# Nanobody variants against a Rhodococcus DUF3263 protein

The target was a DUF3263 domain-containing protein from Rhodococcus.

Target sequence: MDHFDANILEFARRWLPYGGPTADDIWTEFGMTTVRYEQQLLTLLDSVDSRRIPSDIRAHLRAQVVERSIRRTARAKAASRR

Starting nanobody (VHH), numbered sequentially along the chain: EVQLVESGGGLVKPGGSLRLSCAASGFTFSSVAMFWFRQAPGKEREFVSAIERSGLTNYADSVKGRFTISRDNAKNSLYLQMNSLRAEDTAVYYCVTLLKRGGEFHTYWGQGTLVTVSS

Computed backbone of the complex, before any changes:
Amino acid sequence: MDHFDANILEFARRWLPYGGPTADDIWTEFGMTTVRYEQQLLTLLDSVDSRRIPSDIRAHLRAQVVERSIRRTARAKAASRR
Amino acid sequence: EVQLVESGGGLVKPGGSLRLSCAASGFTFSSVAMFWFRQAPGKEREFVSAIERSGLTNYADSVKGRFTISRDNAKNSLYLQMNSLRAEDTAVYYCVTLLKRGGEFHTYWGQGTLVTVSS
Repeated sequence: MDHFDANILEFARRWLPYGGPTADDIWTEFGMTTVRYEQQLLTLLDSVDSRRIPSDIRAHLRAQVVERSIRRTARAKAASRR
Repeated sequence: EVQLVESGGGLVKPGGSLRLSCAASGFTFSSVAMFWFRQAPGKEREFVSAIERSGLTNYADSVKGRFTISRDNAKNSLYLQMNSLRAEDTAVYYCVTLLKRGGEFHTYWGQGTLVTVSS
């Protein structure tokens, strides 16, 4: 696992108890959109290298991505109704 | 075509039990994590439980000890055993998965099954 990938996993773990990082946090840390960050995180969670992360934490991270994508879609839908 | 079809919802009294099922098709069921989410009236959708491809389970704090997620890979089926039901468990329950399609992960949702817990 390269250093960049390790940083993504560590960042995700740090923000896990707080409902995940904001778009500003992600941009500041990685120069990524939230969607790109989540795709990279999911790719890493499927990799063998993520075995270093406890399996319950990996499961929580996947569930958090799903939950946040729902909230993002709901906010976009509400905004377009204006 | 990915399909997730929930069943087993209904009306139940507080303290009662229900078992939800989700029939999955259109993907390799055994190779992915599966989820239950729910949406109560007037609230956002929330996480209930997950089961990994390995069989490792995870639960929201509000359901720990009362709900049990399980999977049967031979039947392409996901289950949620719900015991000691409370009024606050009233919601539409959704079967969910993440699949990689075209190089990207997408979230797939069933249509939901309604659970009503009421005196």

All structures and changes in binding described here came from computation, not experiment.

## 1. Phe105 to Leu

Mutating Phe105 to Leu in the binder's CDR3 was predicted to be very harmful. The phenyl ring had rested against target Gln39, Leu42, Thr43 and Asp46, with a backbone hydrogen bond to Gln39. With leucine, no reliable complex emerged, suggesting that a smaller aliphatic group could not cover this helical patch.

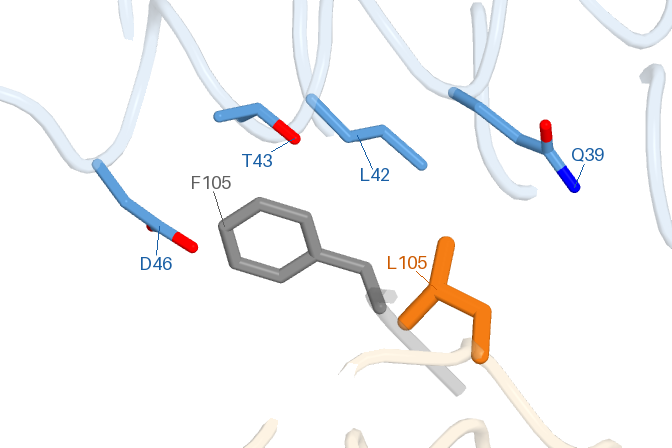
Phe105 (gray, old) to Leu (orange, new), beside target Gln39, Leu42, Thr43 and Asp46 (blue). Here and below, any dashes link polar atoms that lie close in one sampled model; only those that persist from model to model count as bonds in the text.

## 2. Ala33 to Gln and Phe35 to Lys

Changing Ala33 to Gln and Phe35 to Lys in CDR1 gave a far poorer predicted binder. Ala33 had only grazed target Arg62, whereas Phe35 had lain against Arg62, Ala63 and Val66. The variant could not be placed with confidence. Lysine may have been repelled by Arg62, but neither mutation was tested alone.

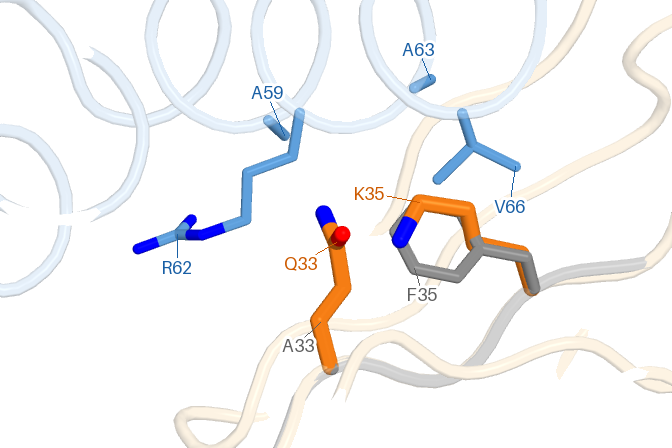
Ala33 to Gln and Phe35 to Lys, overlaid on the earlier pose near target Arg62, Ala63 and Val66.

## 3. Asn58 to Lys and Phe105 to Trp

Together, Asn58 to Lys in CDR2 and Phe105 to Trp were expected to enhance affinity, and this design became the current lead. Lys58 lost asparagine's hydrogen bond to target His60 but touched both His60 and Ala59. Trp105 kept phenylalanine's contacts and added a hydrogen bond to target Thr43. The broader indole, with its NH donor, offered a plausible explanation, although the gain belonged to the pair.

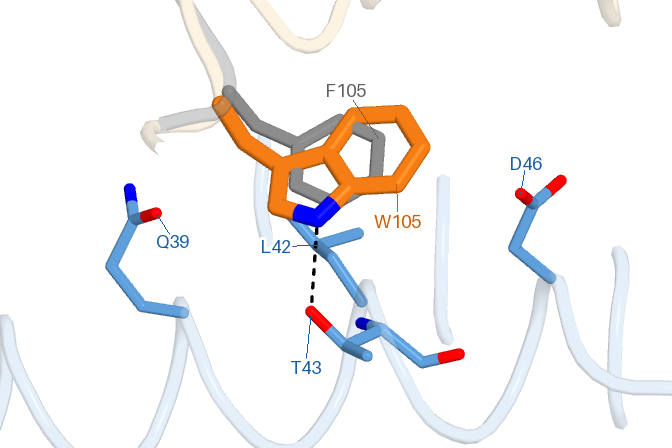
Phe105 to Trp beside target Gln39, Leu42, Thr43 and Asp46.

## 4. Glu52 to Phe

Predicted binding was much weaker after mutation of Glu52 to Phe in CDR2. Glutamate had touched target Ala59 and formed a salt bridge with Arg62. A bulky, uncharged ring cannot make that bridge, which may explain why no convincing binding mode was found.

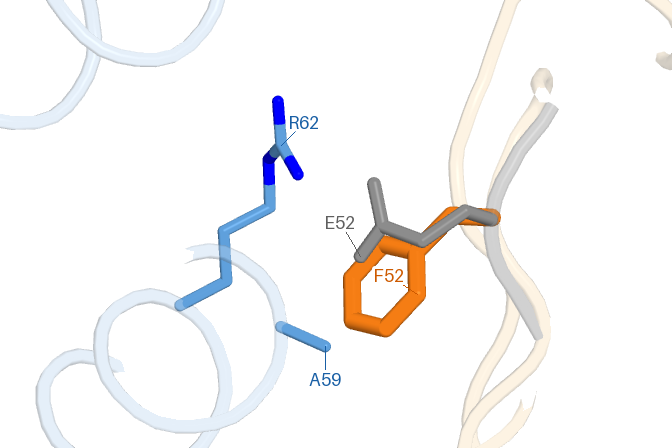
Glu52 to Phe, overlaid on the earlier pose near target Ala59 and Arg62.

## 5. Trp105 to Ser

Trp105 to Ser was predicted to be strongly deleterious. The indole had spanned the target helix from Gln39 to Asp46, and without it the binder's position became uncertain. Serine can form hydrogen bonds but presumably offered too little surface.

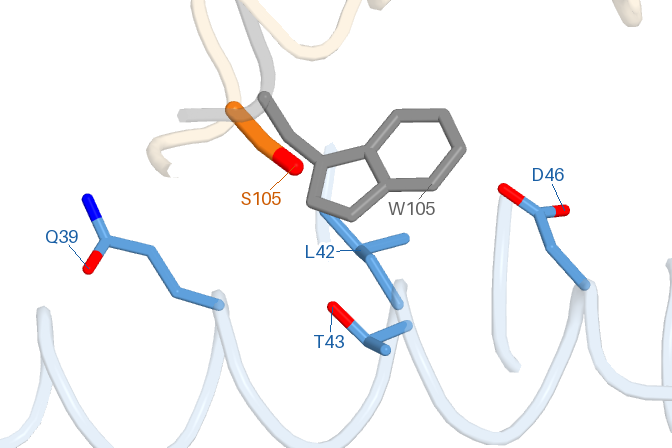
Trp105 to Ser beside target Gln39, Leu42, Thr43 and Asp46.

## 6. Phe35 to Tyr

Phe35 to Tyr was expected to reduce affinity. In the current lead, Phe35 met target Arg62 and Ala63, whereas tyrosine met Val66 and Ile70. Binder Phe47, Lys58 and Leu98 also lost contact with target Ala63, Ala59 and Arg62, respectively. Accommodating the hydroxyl appeared to shift the binder along the helix.

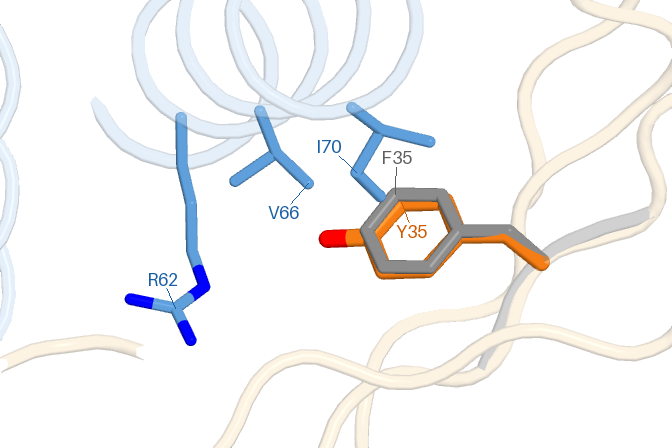
Phe35 to Tyr near target Arg62, Val66 and Ile70, with the old binder overlaid on the new pose.

## 7. Phe35 to Leu and Leu98 to Trp

The design combining Phe35 to Leu with Leu98 to Trp was a much poorer predicted binder. Phe35 had contacted target Arg62 and Ala63, while Leu98 in CDR3 had nestled among Leu42, Arg62 and Val66. No dependable complex was obtained. Lost packing at position 35, crowding at 98, or both could have been responsible.

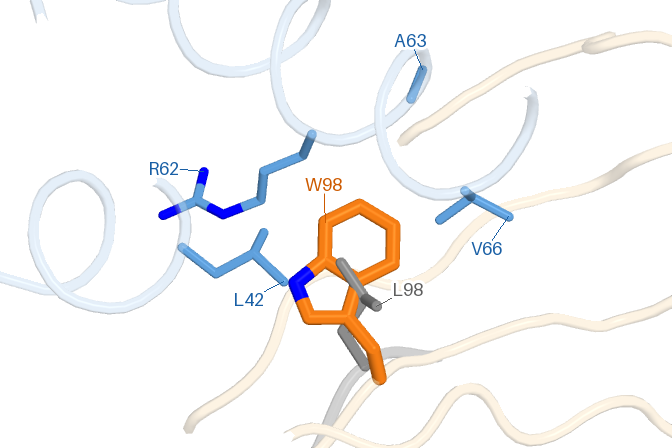
Leu98 to Trp, overlaid on the earlier pose near target Leu42, Arg62 and Val66.

## 8. Lys58 to Gln

Lys58 to Gln was predicted to be beneficial and joined Trp105 in the current lead. Both side chains lay against target Ala59 and His60, so the contacts did not explain the gain. Removing a positive charge near an arginine-bearing helix may have helped.

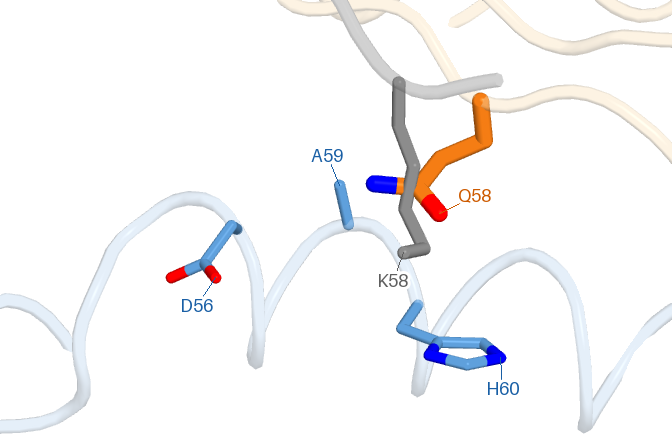
Lys58 to Gln beside target Asp56, Ala59 and His60.

## 9. Trp105 to Ser

With Gln58 in place, Trp105 to Ser again made predicted binding far weaker. The mutation removed the ring that had covered target Gln39, Leu42, Thr43 and Asp46, and left no credible pose. Glutamine at position 58 apparently could not compensate.

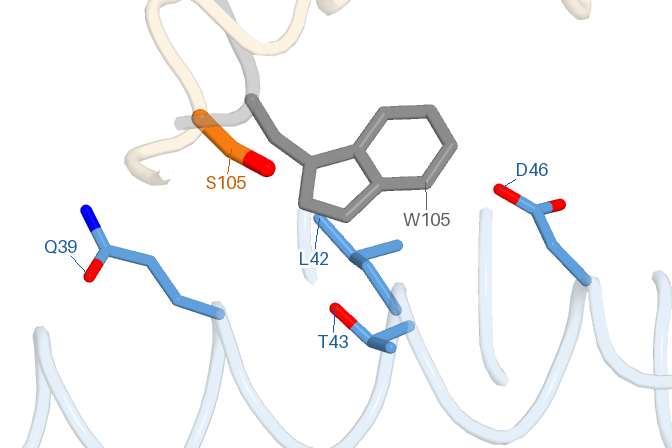
Trp105 to Ser against target Gln39, Leu42, Thr43 and Asp46.

## 10. Phe35 to Asn

Mutation of Phe35 to Asn was predicted to be harmful. The ring had touched target Arg62, Ala63 and Val66, but asparagine made no lasting contact, and binder Glu52 lost touch with Ala59. Binder Ala33, Phe37 and Thr107 gained contacts with Arg62, Ala63 and Val66, respectively, yet these seemed an inadequate substitute for the phenyl group.

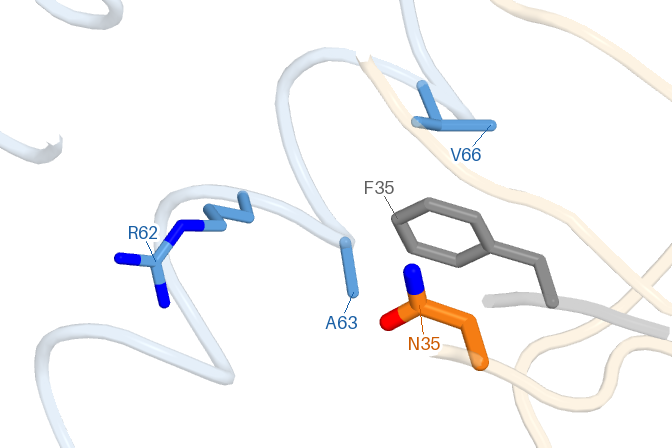
Phe35 to Asn beside target Arg62, Ala63 and Val66.

## 11. Glu52 to Trp

Glu52 to Trp was expected to reduce affinity sharply. Glutamate had leaned on target Ala59 and Arg62, pairing with the latter's charge, while the tryptophan variant found no well-defined placement. As with phenylalanine, lost charge and added bulk were both likely liabilities.

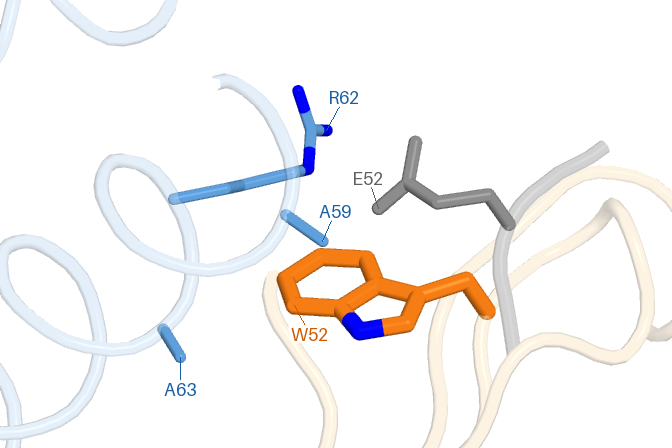
Glu52 to Trp beside target Ala59, Arg62 and Ala63.

## 12. Glu52 to Tyr and Leu98 to Asp

Pairing Glu52 to Tyr with Leu98 to Asp was predicted to be highly deleterious. The first mutation removed the salt bridge to target Arg62, and the second put a carboxylate where leucine had met nonpolar Leu42 and Val66. The modelled complex was unreliable, and the two effects could not be separated.

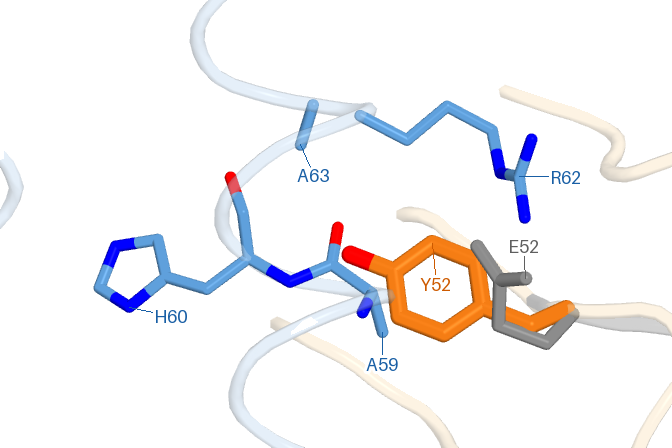
Glu52 to Tyr, overlaid on the earlier pose near target Ala59, His60, Arg62 and Ala63.

## 13. Leu56 to Gly

Leu56 to Gly in CDR2 produced a better predicted binder, which became the current lead. Leucine had pressed against target Ser55 and Asp56, which glycine only brushed. However, binder Glu52 now also packed against target Arg58 and formed a salt bridge with it, and binder Ser54 hydrogen-bonded to the same arginine.

Removing the side chain, or freeing the backbone, probably let the loop settle against Arg58. The new interactions apparently outweighed the loss of contact between binder Phe35 and target Val66, and between binder Leu98 and target Arg62.

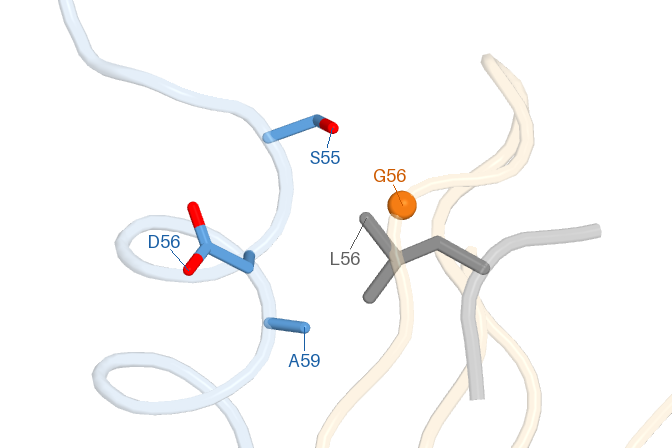
Leu56 to Gly beside target Ser55, Asp56 and Ala59.

## 14. Phe35 to Asp and Trp105 to Val

Predicted binding was far weaker when Phe35 to Asp accompanied Trp105 to Val. One ring had covered target Arg62 and Ala63, and the other the patch from Gln39 to Asp46. With both gone, no trustworthy pose remained. Lost packing was a likely cause, though each mutation's share was unknown.

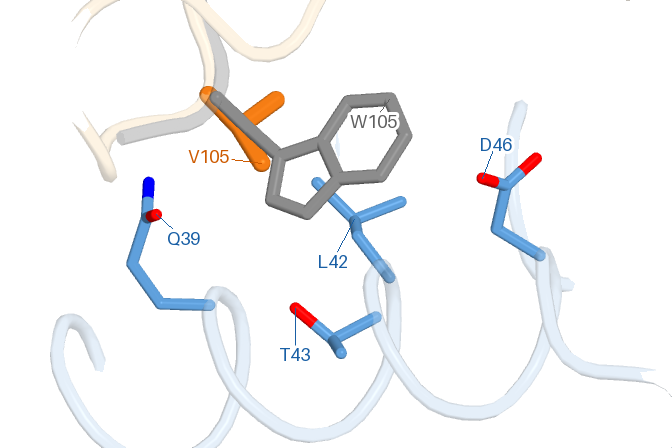
Trp105 to Val, overlaid on the earlier pose near target Gln39, Leu42, Thr43 and Asp46.

## 15. Gln58 to Asn and Glu104 to Leu

The combination of Gln58 to Asn and Glu104 to Leu was predicted to be neutral and was not carried forward. Asn58 preserved the contacts with target Ala59 and His60. In CDR3, Leu104 rested on target Gln39, which glutamate had scarcely reached, and binder Ala50 gained contact with Ala59. Either these changes mattered little or their effects cancelled.

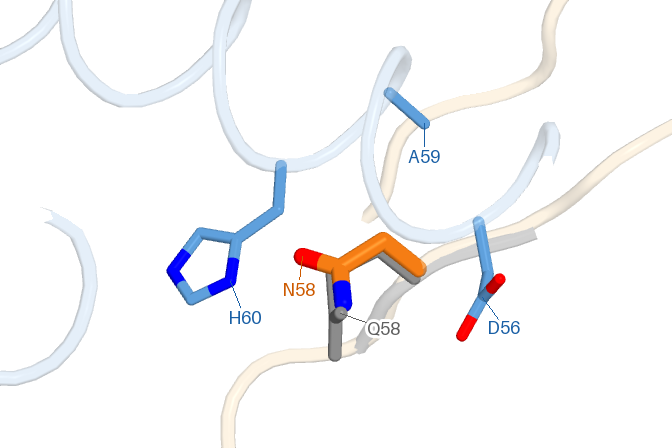
Gln58 to Asn beside target Asp56, Ala59 and His60.

## 16. Glu52 to Asp

Shortening Glu52 to Asp gave a poorer predicted binder. Aspartate retained the salt bridges to target Arg58 and Arg62 and the contact with Ser55, but no longer packed against Arg58, Ala59 or Arg62. Glutamate's extra methylene therefore seemed to supply a fit that charge alone could not.

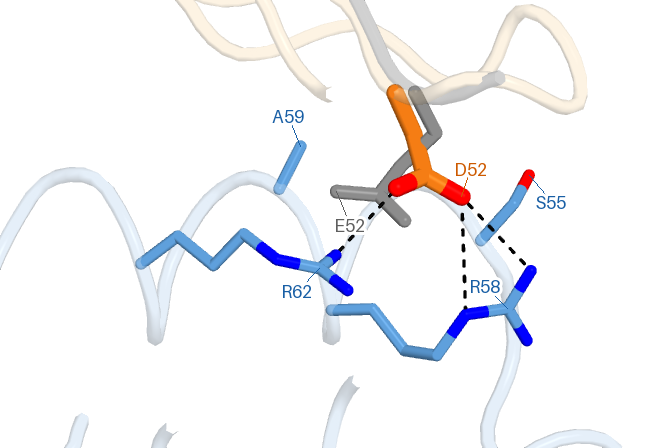
Glu52 to Asp beside target Ser55, Arg58, Ala59 and Arg62.

## 17. Glu52 to Tyr and Trp105 to His

Glu52 to Tyr together with Trp105 to His was expected to reduce affinity greatly. Target Arg58 and Arg62 lost their acidic partner, and a smaller, more polar ring replaced the indole that had covered Leu42 and Thr43. Either change might have accounted for the absence of a reliable complex.

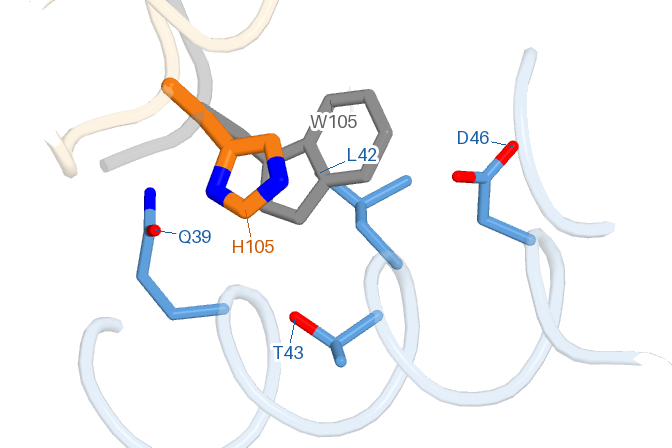
Trp105 to His, overlaid on the earlier pose near target Gln39, Leu42, Thr43 and Asp46.

## 18. Glu52 to Gln

Glu52 to Gln was predicted to be very harmful. Glutamine touched target Ala59 and hydrogen-bonded to Arg62, but the salt bridges and the rest of glutamate's packing vanished, as did the hydrogen bond from binder Ser54 to Arg58. Since glutamine resembles glutamate in size yet cost more than aspartate had, charge appeared to matter more than length.

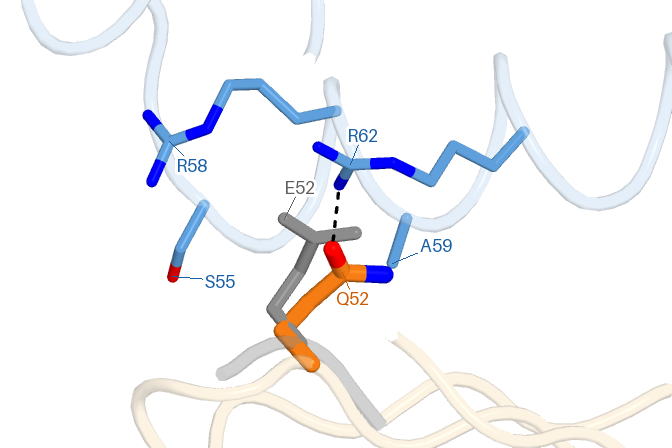
Glu52 to Gln beside target Ser55, Arg58, Ala59 and Arg62.

## The final design and what the target favored

Design 13 was the best overall. It carried Leu56 to Gly, Asn58 to Gln and Phe105 to Trp, its interface was modelled with confidence, and its predicted binding was far stronger than that of the starting nanobody.

Final sequence: EVQLVESGGGLVKPGGSLRLSCAASGFTFSSVAMFWFRQAPGKEREFVSAIERSGGTQYADSVKGRFTISRDNAKNSLYLQMNSLRAEDTAVYYCVTLLKRGGEWHTYWGQGTLVTVSS

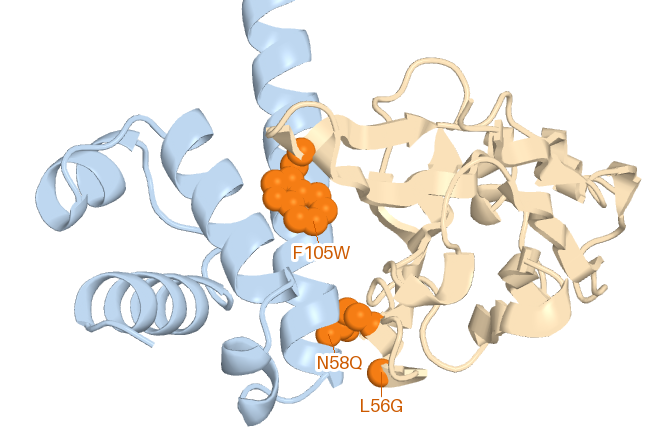
The final complex, with the target pale blue, the binder pale orange and side chains that differ from the start as orange spheres.

The predictions favored an interface built on binder positions 52, 105 and 35. Position 52 called for glutamate, with the charge and reach to engage target Arg58 and Arg62. Position 105 called for a large aromatic ring across target Gln39, Leu42, Thr43 and Asp46, where tryptophan also supplied a hydrogen bond. Position 35 did best with phenylalanine against target Arg62 and Ala63.

Around these, the models preferred glycine to leucine at position 56 and a neutral amide to lysine at 58. Binder Leu98 covered target Leu42 and Val66, but was only ever mutated alongside another residue. Framework Phe37, Phe47 and Trp109 lined the target helix from Ala63 to Ile70 and were not varied.

The predictions argued against neutralizing or shortening Glu52, replacing it with an aromatic residue, putting a small or aliphatic side chain at position 105, and adding polarity at position 35, even a single hydroxyl.